# Nanobody mutations against UPF0102 protein A3738_15885

The target is UPF0102 protein A3738_15885 from an unclassified Oleiphilus.

Target sequence: MNNKGTKYERLAEKHLLKNGLKLIARNYSCRLGEIDLIMRDHHAIVFVEVRYRKTDTFGSAQESINNPKQAKLVKTALLYMQQHKLFDSTCRFDTVTFDTHECKQPINWIKSAFGAH

Starting nanobody and first baseline, numbered sequentially: QVQLVESGGGLVQAGGSLRLSCAASGRTSSLIGMGWFRQAQGKEREFVATIILVIDSTYYTNSVKGRFTISRDDATNTVYLQMNSLKPEDTAIYYCAAQRFPYRIRFTGESSYNYWGQGTQVTVSS

Predicted starting complex, target first:
């Protein structure tokens, strides 16, 4: 994790706290992968992926479990829930994206960004 | 387009064993979990056990821990519930259920399961 990634993770955390979420963990890591932020939104455990990119970045299939990066993230999150005995809890996956070229809306928070369509 | 077919129910004496099977067919690659729920006469349907397919992990309701074991056979897309040391209180219709990856996940909540079998009766006599 470089200094730029850590900066955006802290900004995302601040934004989510301001919007009523509670912090559970930062930079959770296991053999299967990593999760940038784990938050609580009322009764739900929220796994957050923080992204930053320039405006000329190609789009990707961010909404499909077929995406290897998303599949790895999902497996890591479910292992976290197993290890913390949270399977009786609801979870979801959010993204927080920063566009380094935009001044007017630097934070794009998408709730439930991953899932089967 | 996932179909679930249960088998293995029946009548058994208290202390006995039964093994339930749930064969899944169709677009099974989208499933993240499969599990079992049961409904006793006059009661609400309740969670029994689940296997989280993507991490190969199991979870059980407290009343069946140590007696029931959920397992899977990926070659046949089948999930099993081995029920040992059966009690009259285990008498119920047992339903197989499957969950694809929705935008929100809860493995013990029946509303999170997209596909259901027709159920199989388990009766445990004293």
């Amino acid at each position: 994790m470089n200094n730029k990634g850590t900066k955006y993770e802290r900004l995302a955390e601040k934004h989510l706290l301001k919007n009523g979420l509670k912090l559970i963990a930062r930079n959770y890591s296991c053999r299967l992968g990593e999760i940038d932020l784990i938050m609580r939104d009322h009764h739900a455990i929220v796994f957050v992926e923080v992204r930053y990119r320039k405006t000329d970045t190609f789009g990707s299939a961010q909404e499909s479990i077929n995406n290897p990066k998303q599949a790895k993230l999902v497996k890591t999150a479910l292992l976290y829930m197993q290890q913390h005995k949270l399977f009786d809890s609801t979870c979801r996956f959010d993204t927080v994206t920063f566009d380094t070229h935009e001044c007017k809306q630097p934070i794009n928070w998408i709730k439930s960004a991953f899932g089967a369509h | 387009q996932v179909q679930l077919v249960e088998s293995g129910g029946g009548l058994v004496q208290a202390g006995g064993s039964l093994r339930l099977s749930c064969a899944a067919s169709g677009r099974t690659s989208s499933l993240i979990g499969m599990g079992w729920f049961r409904q006793a006469q006059g009661k609400e349907r309740e969670f029994v056990a689940t296997i989280i397919l993507v991490i190969d992990s199991t979870y059980y309701t407290n009343s069946v821990k140590g007696r029931f074991t959920i397992s899977r056979d990926d070659a046949t897309n089948t999930v099993y519930l081995q029920m040992n040391s059966l009690k009259p209180e285990d008498t119920a219709i047992y339903y197989c259920a499957a969950q694809r990856f929705p935008y929100r996940i809860r493995f013990t909540g029946e509303s999170s399961y997209n596909y259901w079998g027709q159920g199989t009766q388990v009766t445990v006599s004293s």

All structures here are computed, so read every effect on binding as a prediction rather than a measurement.

## Step 1

Q: The binder's Tyr59, in CDR2, rests against target Phe87. Can you tell whether binding to the target gets worse or better with the tyrosine 59 to arginine variant?

A: Worse, the prediction says, so the baseline stays. The variant cannot be placed reliably on the target. A flexible, charged chain may be a poor partner for the Phe87 ring.

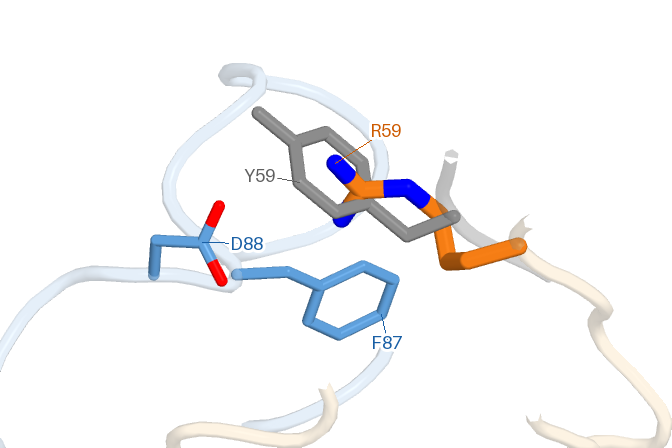
Tyrosine 59 to arginine near target Phe87 and Asp88, with the old side chain gray, the new one orange and target residues blue. In every panel, a dashed line is a polar contact in that particular model; the description keeps to bonds found in a majority of the models.

## Step 2

Q: Binder Ile55 (CDR2) touches target Lys75, Leu78 and Leu79, and Arg100 (CDR3) touches target Ala116. Is isoleucine 55 to proline, with arginine 100 to tyrosine, an upgrade?

A: No, it is a predicted downgrade and is dropped. No dependable pose emerges. Proline may distort CDR2, but either mutation could be responsible.

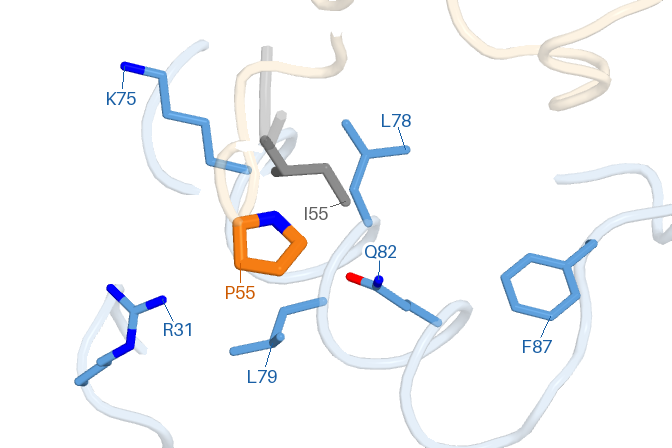
Isoleucine 55 to proline, with target Lys75, Leu78 and Leu79.

## Step 3

Q: Binder Ile52 (CDR2) contacts target Phe87, while Ile105 (CDR3) touches target Cys91 and hydrogen-bonds to it, backbone to backbone. Do isoleucine 52 to methionine and isoleucine 105 to methionine together damage the interface?

A: Yes, predicted binding suffers, and neither is kept. The pose is uncertain. Longer, floppier side chains may fit less snugly, though their effects cannot be separated.

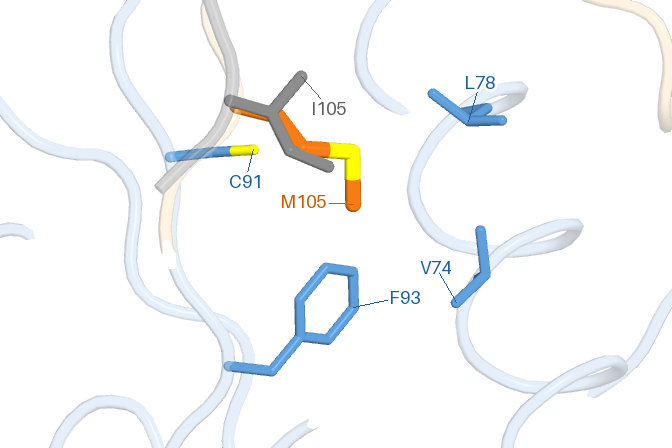
Isoleucine 105 to methionine, with target Val74, Leu78, Cys91 and Phe93.

## Step 4

Q: Does isoleucine 105 to leucine, alone at that same contact with target Cys91, leave binding intact?

A: Yes, predicted binding is essentially untouched, and the baseline stands. Leucine keeps both the packing and the backbone bond, suggesting that a similar-sized hydrophobe serves equally well.

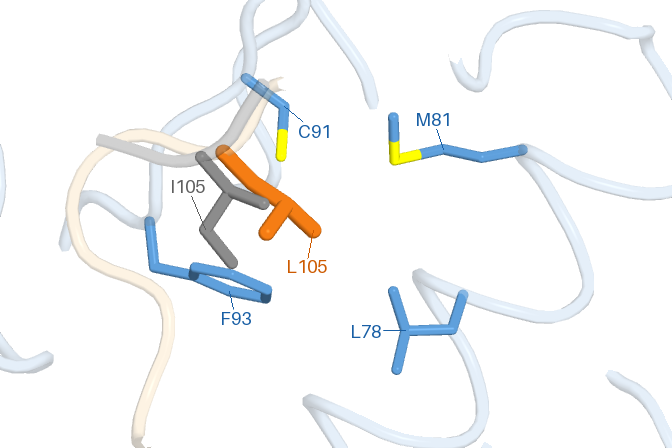
Isoleucine 105 to leucine, with target Leu78, Met81, Cys91 and Phe93.

## Step 5

Q: Binder Ile55 lies on the target's helix at Lys75, Leu78 and Leu79, and Thr108 (CDR3) hydrogen-bonds to target Asp88. Would isoleucine 55 to valine plus threonine 108 to leucine make a better binder?

A: Probably not; it looks worse in the model and is discarded. Its placement is unreliable. Valine has less reach and leucine lacks threonine's hydroxyl, so either could cost a contact.

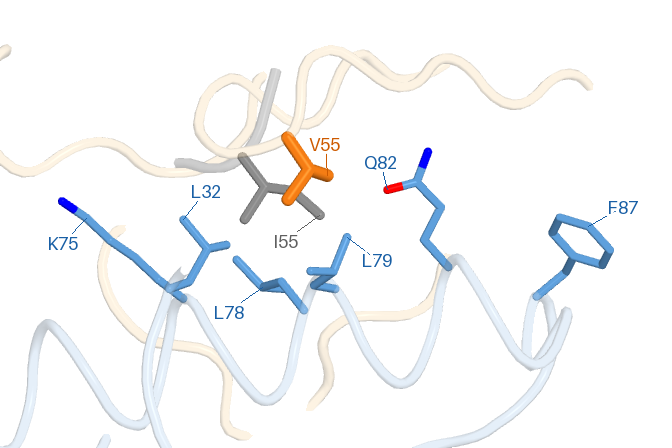
Isoleucine 55 to valine, with target Lys75, Leu78 and Leu79.

## Step 6

Q: At those same helix and Asp88 contacts, does binding get worse or better with isoleucine 55 to aspartate and threonine 108 to histidine?

A: Much worse, by prediction, so the baseline holds. No trustworthy pose is found. A charge beside the target's leucines is plausibly costly, but the bulkier histidine may also contribute.

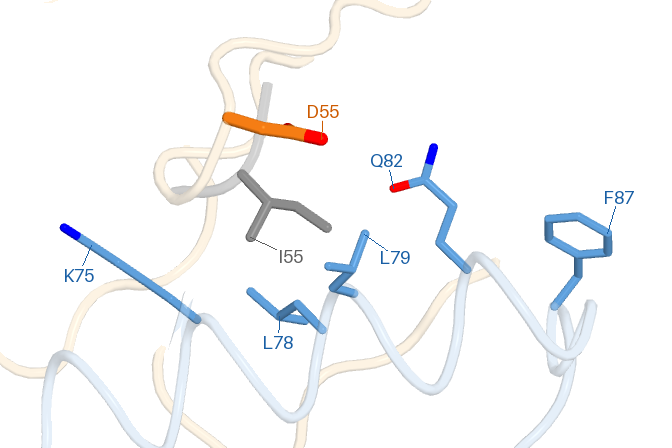
Isoleucine 55 to aspartate, with target Lys75, Leu78 and Leu79.

## Step 7

Q: Binder Tyr103, in CDR3, lies against target Ser112, Phe114 and Gly115. Is tyrosine 103 to arginine an upgrade?

A: Yes, it is a predicted upgrade and becomes the baseline. Arginine keeps Ser112 and Gly115 but gives up Phe114. The contacts do not explain the gain, though a long, polar side chain may suit this loop.

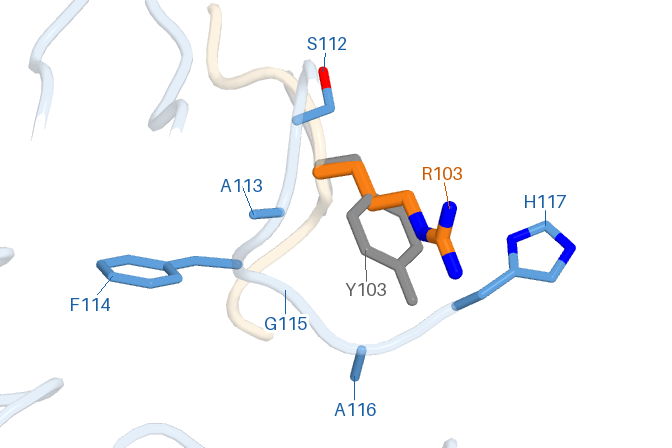
Tyrosine 103 to arginine, with the target stretch from Ser112 to His117.

## Step 8

Q: Binder Ile52 leans on target Phe87. Does isoleucine 52 to valine damage the interface?

A: No, binding is expected to hold, and the baseline is unchanged. Valine still reaches Phe87, so the extra carbon seems dispensable.

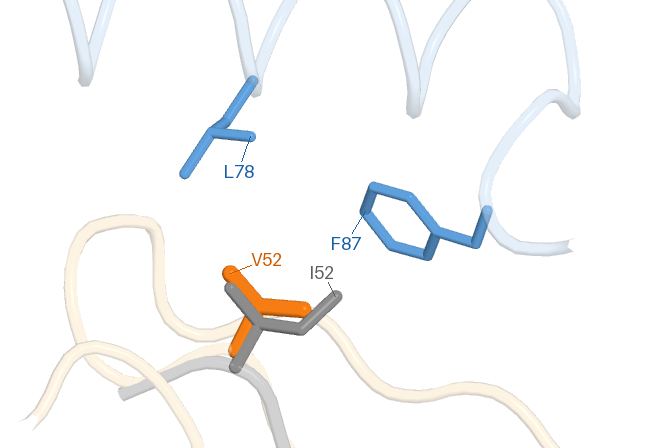
Isoleucine 52 to valine, with target Leu78 and Phe87.

## Step 9

Q: Binder Arg103 touches target Ser112 and Gly115, and Ile105 pairs with target Cys91. Do arginine 103 to leucine and isoleucine 105 to valine leave binding intact?

A: No, they severely impair predicted binding and are dropped. The model cannot settle on a pose. Lost polarity at 103, reduced bulk at 105, or both may be the cause.

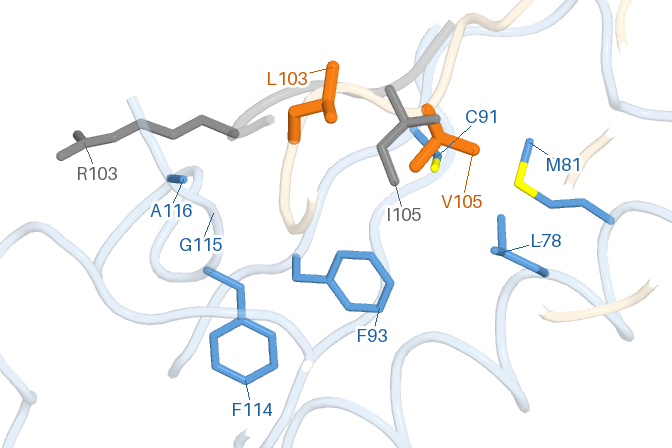
Arginine 103 to leucine and isoleucine 105 to valine, overlaid on the baseline pose, with target Cys91, Phe93, Phe114 and Gly115.

## Step 10

Q: Binder Phe107, in CDR3, sits against target Leu78 and Phe87. Would phenylalanine 107 to leucine make the binder better?

A: Probably not; predicted binding looks unchanged, so Phe107 stays. Leucine touches Met81 in place of Leu78, keeps Phe87 and forms a backbone hydrogen bond with it. This patch apparently accepts a hydrophobe without a ring.

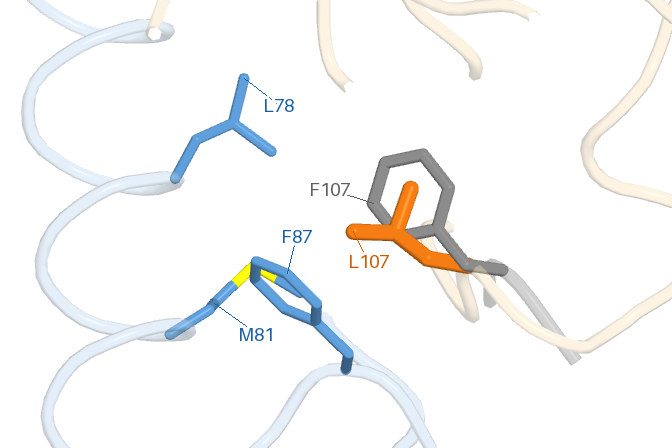
Phenylalanine 107 to leucine, with target Leu78, Met81 and Phe87.

## Step 11

Q: Binder Arg104, in CDR3, touches target Thr90 and the like-charged Arg92. With the arginine 104 to glutamate variant, does binding to the target get worse or better?

A: Better, the model predicts, and this is the new baseline. Glutamate keeps Thr90 but shows no salt bridge to Arg92, so relief of repulsion is the likely reason. Binder Arg103 also gains a backbone hydrogen bond with target Ser112, and binder Val54 meets target Lys75 and Leu78.

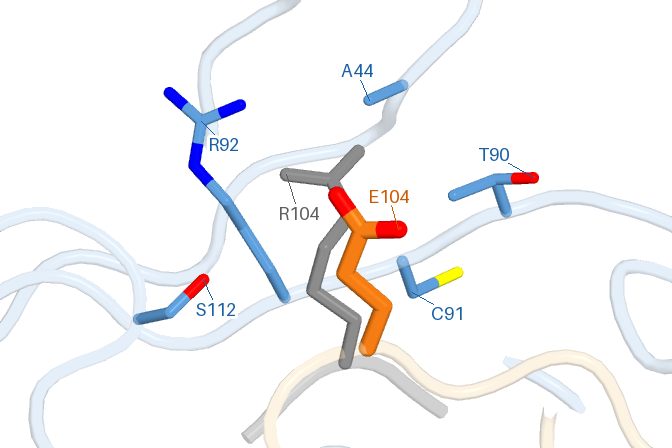
Arginine 104 to glutamate, with target Thr90, Cys91 and Arg92.

## Step 12

Q: Binder Ile105 now touches target Cys91 and Phe93, with its backbone bond to Cys91 in place. Is isoleucine 105 to proline an upgrade?

A: No, it is a steep predicted downgrade and is discarded. A backbone bond to Cys91 survives, but both packing contacts vanish, as does binder Phe101's backbone bond to target Ala116. Proline probably fills the site poorly and constrains the loop.

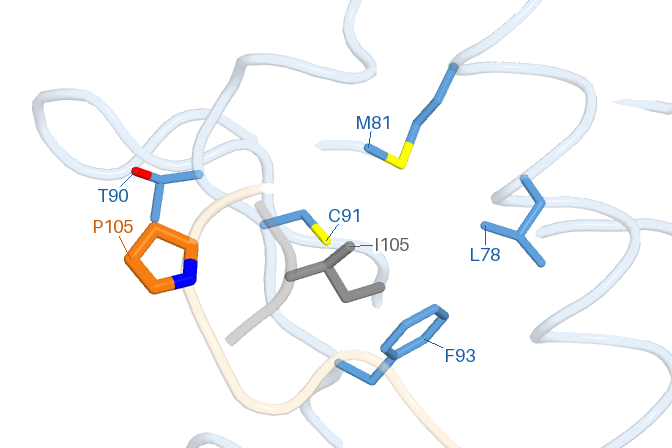
Isoleucine 105 to proline, with target Met81, Cys91 and Phe93.

## Step 13

Q: Binder Tyr59 still rests on target Phe87. Does tyrosine 59 to glutamate damage the interface?

A: Yes, binding is expected to suffer, so the baseline remains. Glutamate does reach Phe87, but since arginine also fared worse, this spot seems to prefer a ring to either charge.

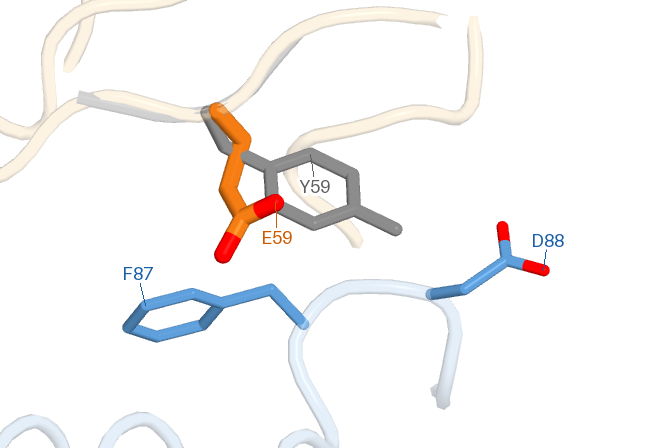
Tyrosine 59 to glutamate, with target Phe87 and Asp88.

## Step 14

Q: Binder Tyr59 contacts target Phe87, while Phe101 (CDR3) touches target Val74 and Phe114 and bonds to Ala116 through the backbone. Do tyrosine 59 to phenylalanine and phenylalanine 101 to leucine leave binding intact?

A: Yes, and they improve predicted binding, so both enter the baseline. Phe59 stays on Phe87, and Leu101 keeps the old contacts and adds Gly115. Both suit nonpolar surroundings, but neither can be credited alone.

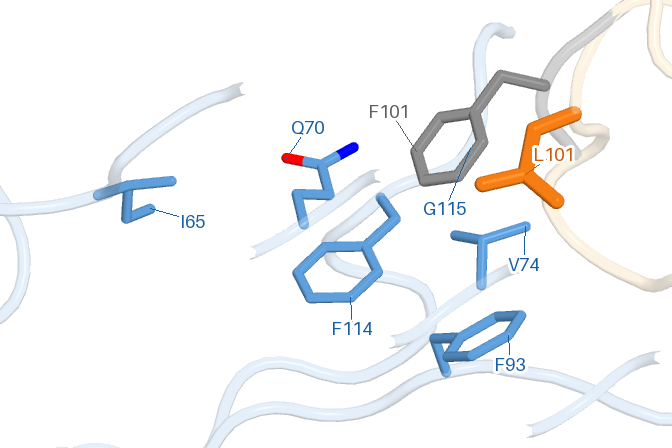
Phenylalanine 101 to leucine, with target Val74, Phe93, Phe114 and Gly115.

## Step 15

Q: Binder Ile32, in CDR1, has no consistent contact with the target. Would isoleucine 32 to leucine make the binder better?

A: Probably not; it looks unchanged in the model and is not adopted. Leucine only grazes target Val74 and Leu78, while binder Ile52 and Val54 lose Leu78. The position seems peripheral.

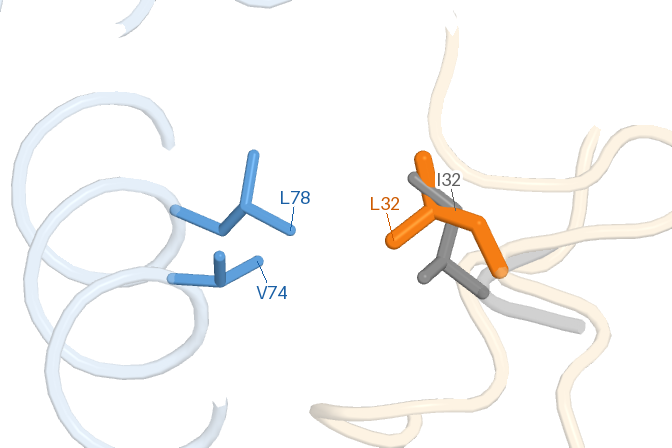
Isoleucine 32 to leucine, with target Val74 and Leu78.

## Step 16

Q: Binder Phe107 now nestles among target Leu78, Met81 and Phe87, with a backbone bond to Phe87. Can you tell whether binding gets worse or better with phenylalanine 107 to tyrosine?

A: Far worse, by prediction, so Phe107 remains. Tyrosine keeps those contacts, but binder Ile52 and Val54 lose target Leu78, and Ile55 loses target Leu79. As leucine was tolerated, the hydroxyl may be unwelcome in this greasy patch and may nudge CDR2 away.

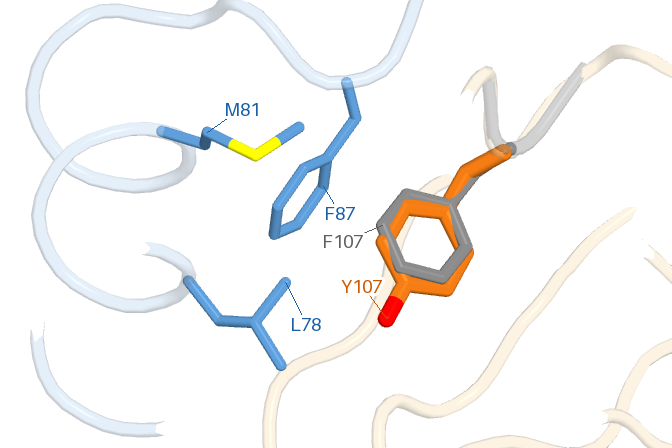
Phenylalanine 107 to tyrosine, with target Leu78, Met81 and Phe87.

## Step 17

Q: Binder Arg103 now touches target Ser112 and His117 and has a backbone hydrogen bond with Ser112. Is arginine 103 to methionine an upgrade?

A: No, it is a large predicted downgrade, and the baseline stays. Methionine keeps Ser112 but loses His117, and binder Ile52 and Val54 slip off the target's helix. A new salt bridge from binder Glu104 to target Arg92 does not compensate. Given the tyrosine and leucine variants too, arginine's charged tip probably matters.

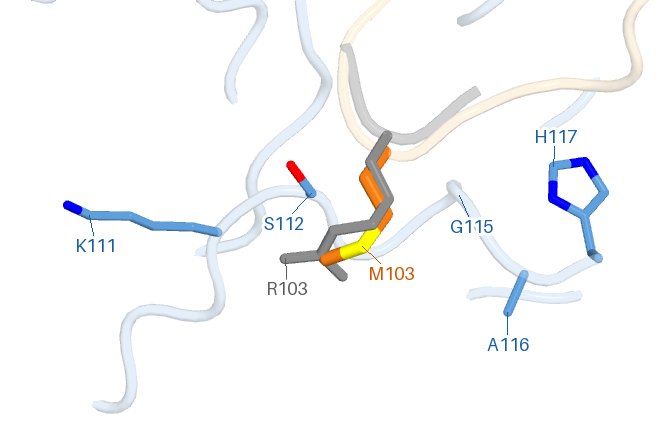
Arginine 103 to methionine, with target Ser112, Gly115 and His117.

## The final design

The best design comes from step 14 and is predicted to bind far better than the start, with a confidently modelled interface. It carries tyrosine 59 to phenylalanine, phenylalanine 101 to leucine, tyrosine 103 to arginine and arginine 104 to glutamate.

Final sequence: QVQLVESGGGLVQAGGSLRLSCAASGRTSSLIGMGWFRQAQGKEREFVATIILVIDSTFYTNSVKGRFTISRDDATNTVYLQMNSLKPEDTAIYYCAAQRLPREIRFTGESSYNYWGQGTQVTVSS

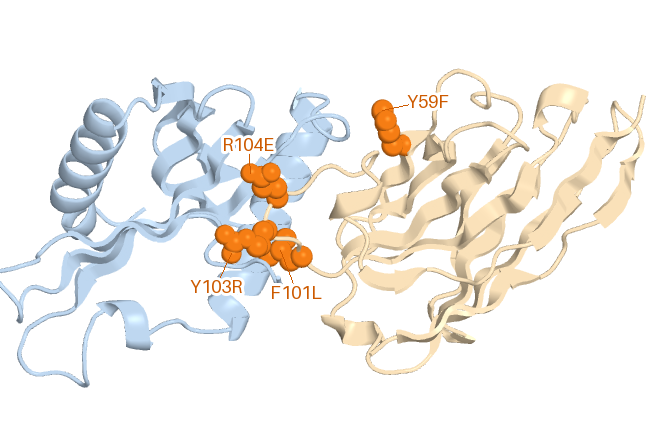
The final complex, with the target pale blue, the binder pale orange and the mutated side chains as orange spheres.

## What this target wants

The predictions favor nonpolar cover for the target's helix around Leu78 and for nearby Phe87. Binder Ile52, Val54, Ile55, Phe59 and Phe107 supply it, while Ser57 hydrogen-bonds to target Gln82. Valine is tolerated at 52 and leucine at 107.

In CDR3, they favor hydrophobes at 101 and 105, whose backbones bond to target Ala116 and Cys91. Leucine serves at 101, and isoleucine or leucine at 105. Arginine is preferred at 103, by target Ser112 and His117, and glutamate at 104, near target Arg92. Binder Arg106 and Thr108 hold target Asp88 through a salt bridge and hydrogen bonds.

The predictions argue against a charge at 59, methionine at 103, arginine at 104, proline at 105 and tyrosine at 107. Every variant that replaces Ile55 or Thr108 also fares worse, but each carries two mutations, so the case for preserving those residues is less certain.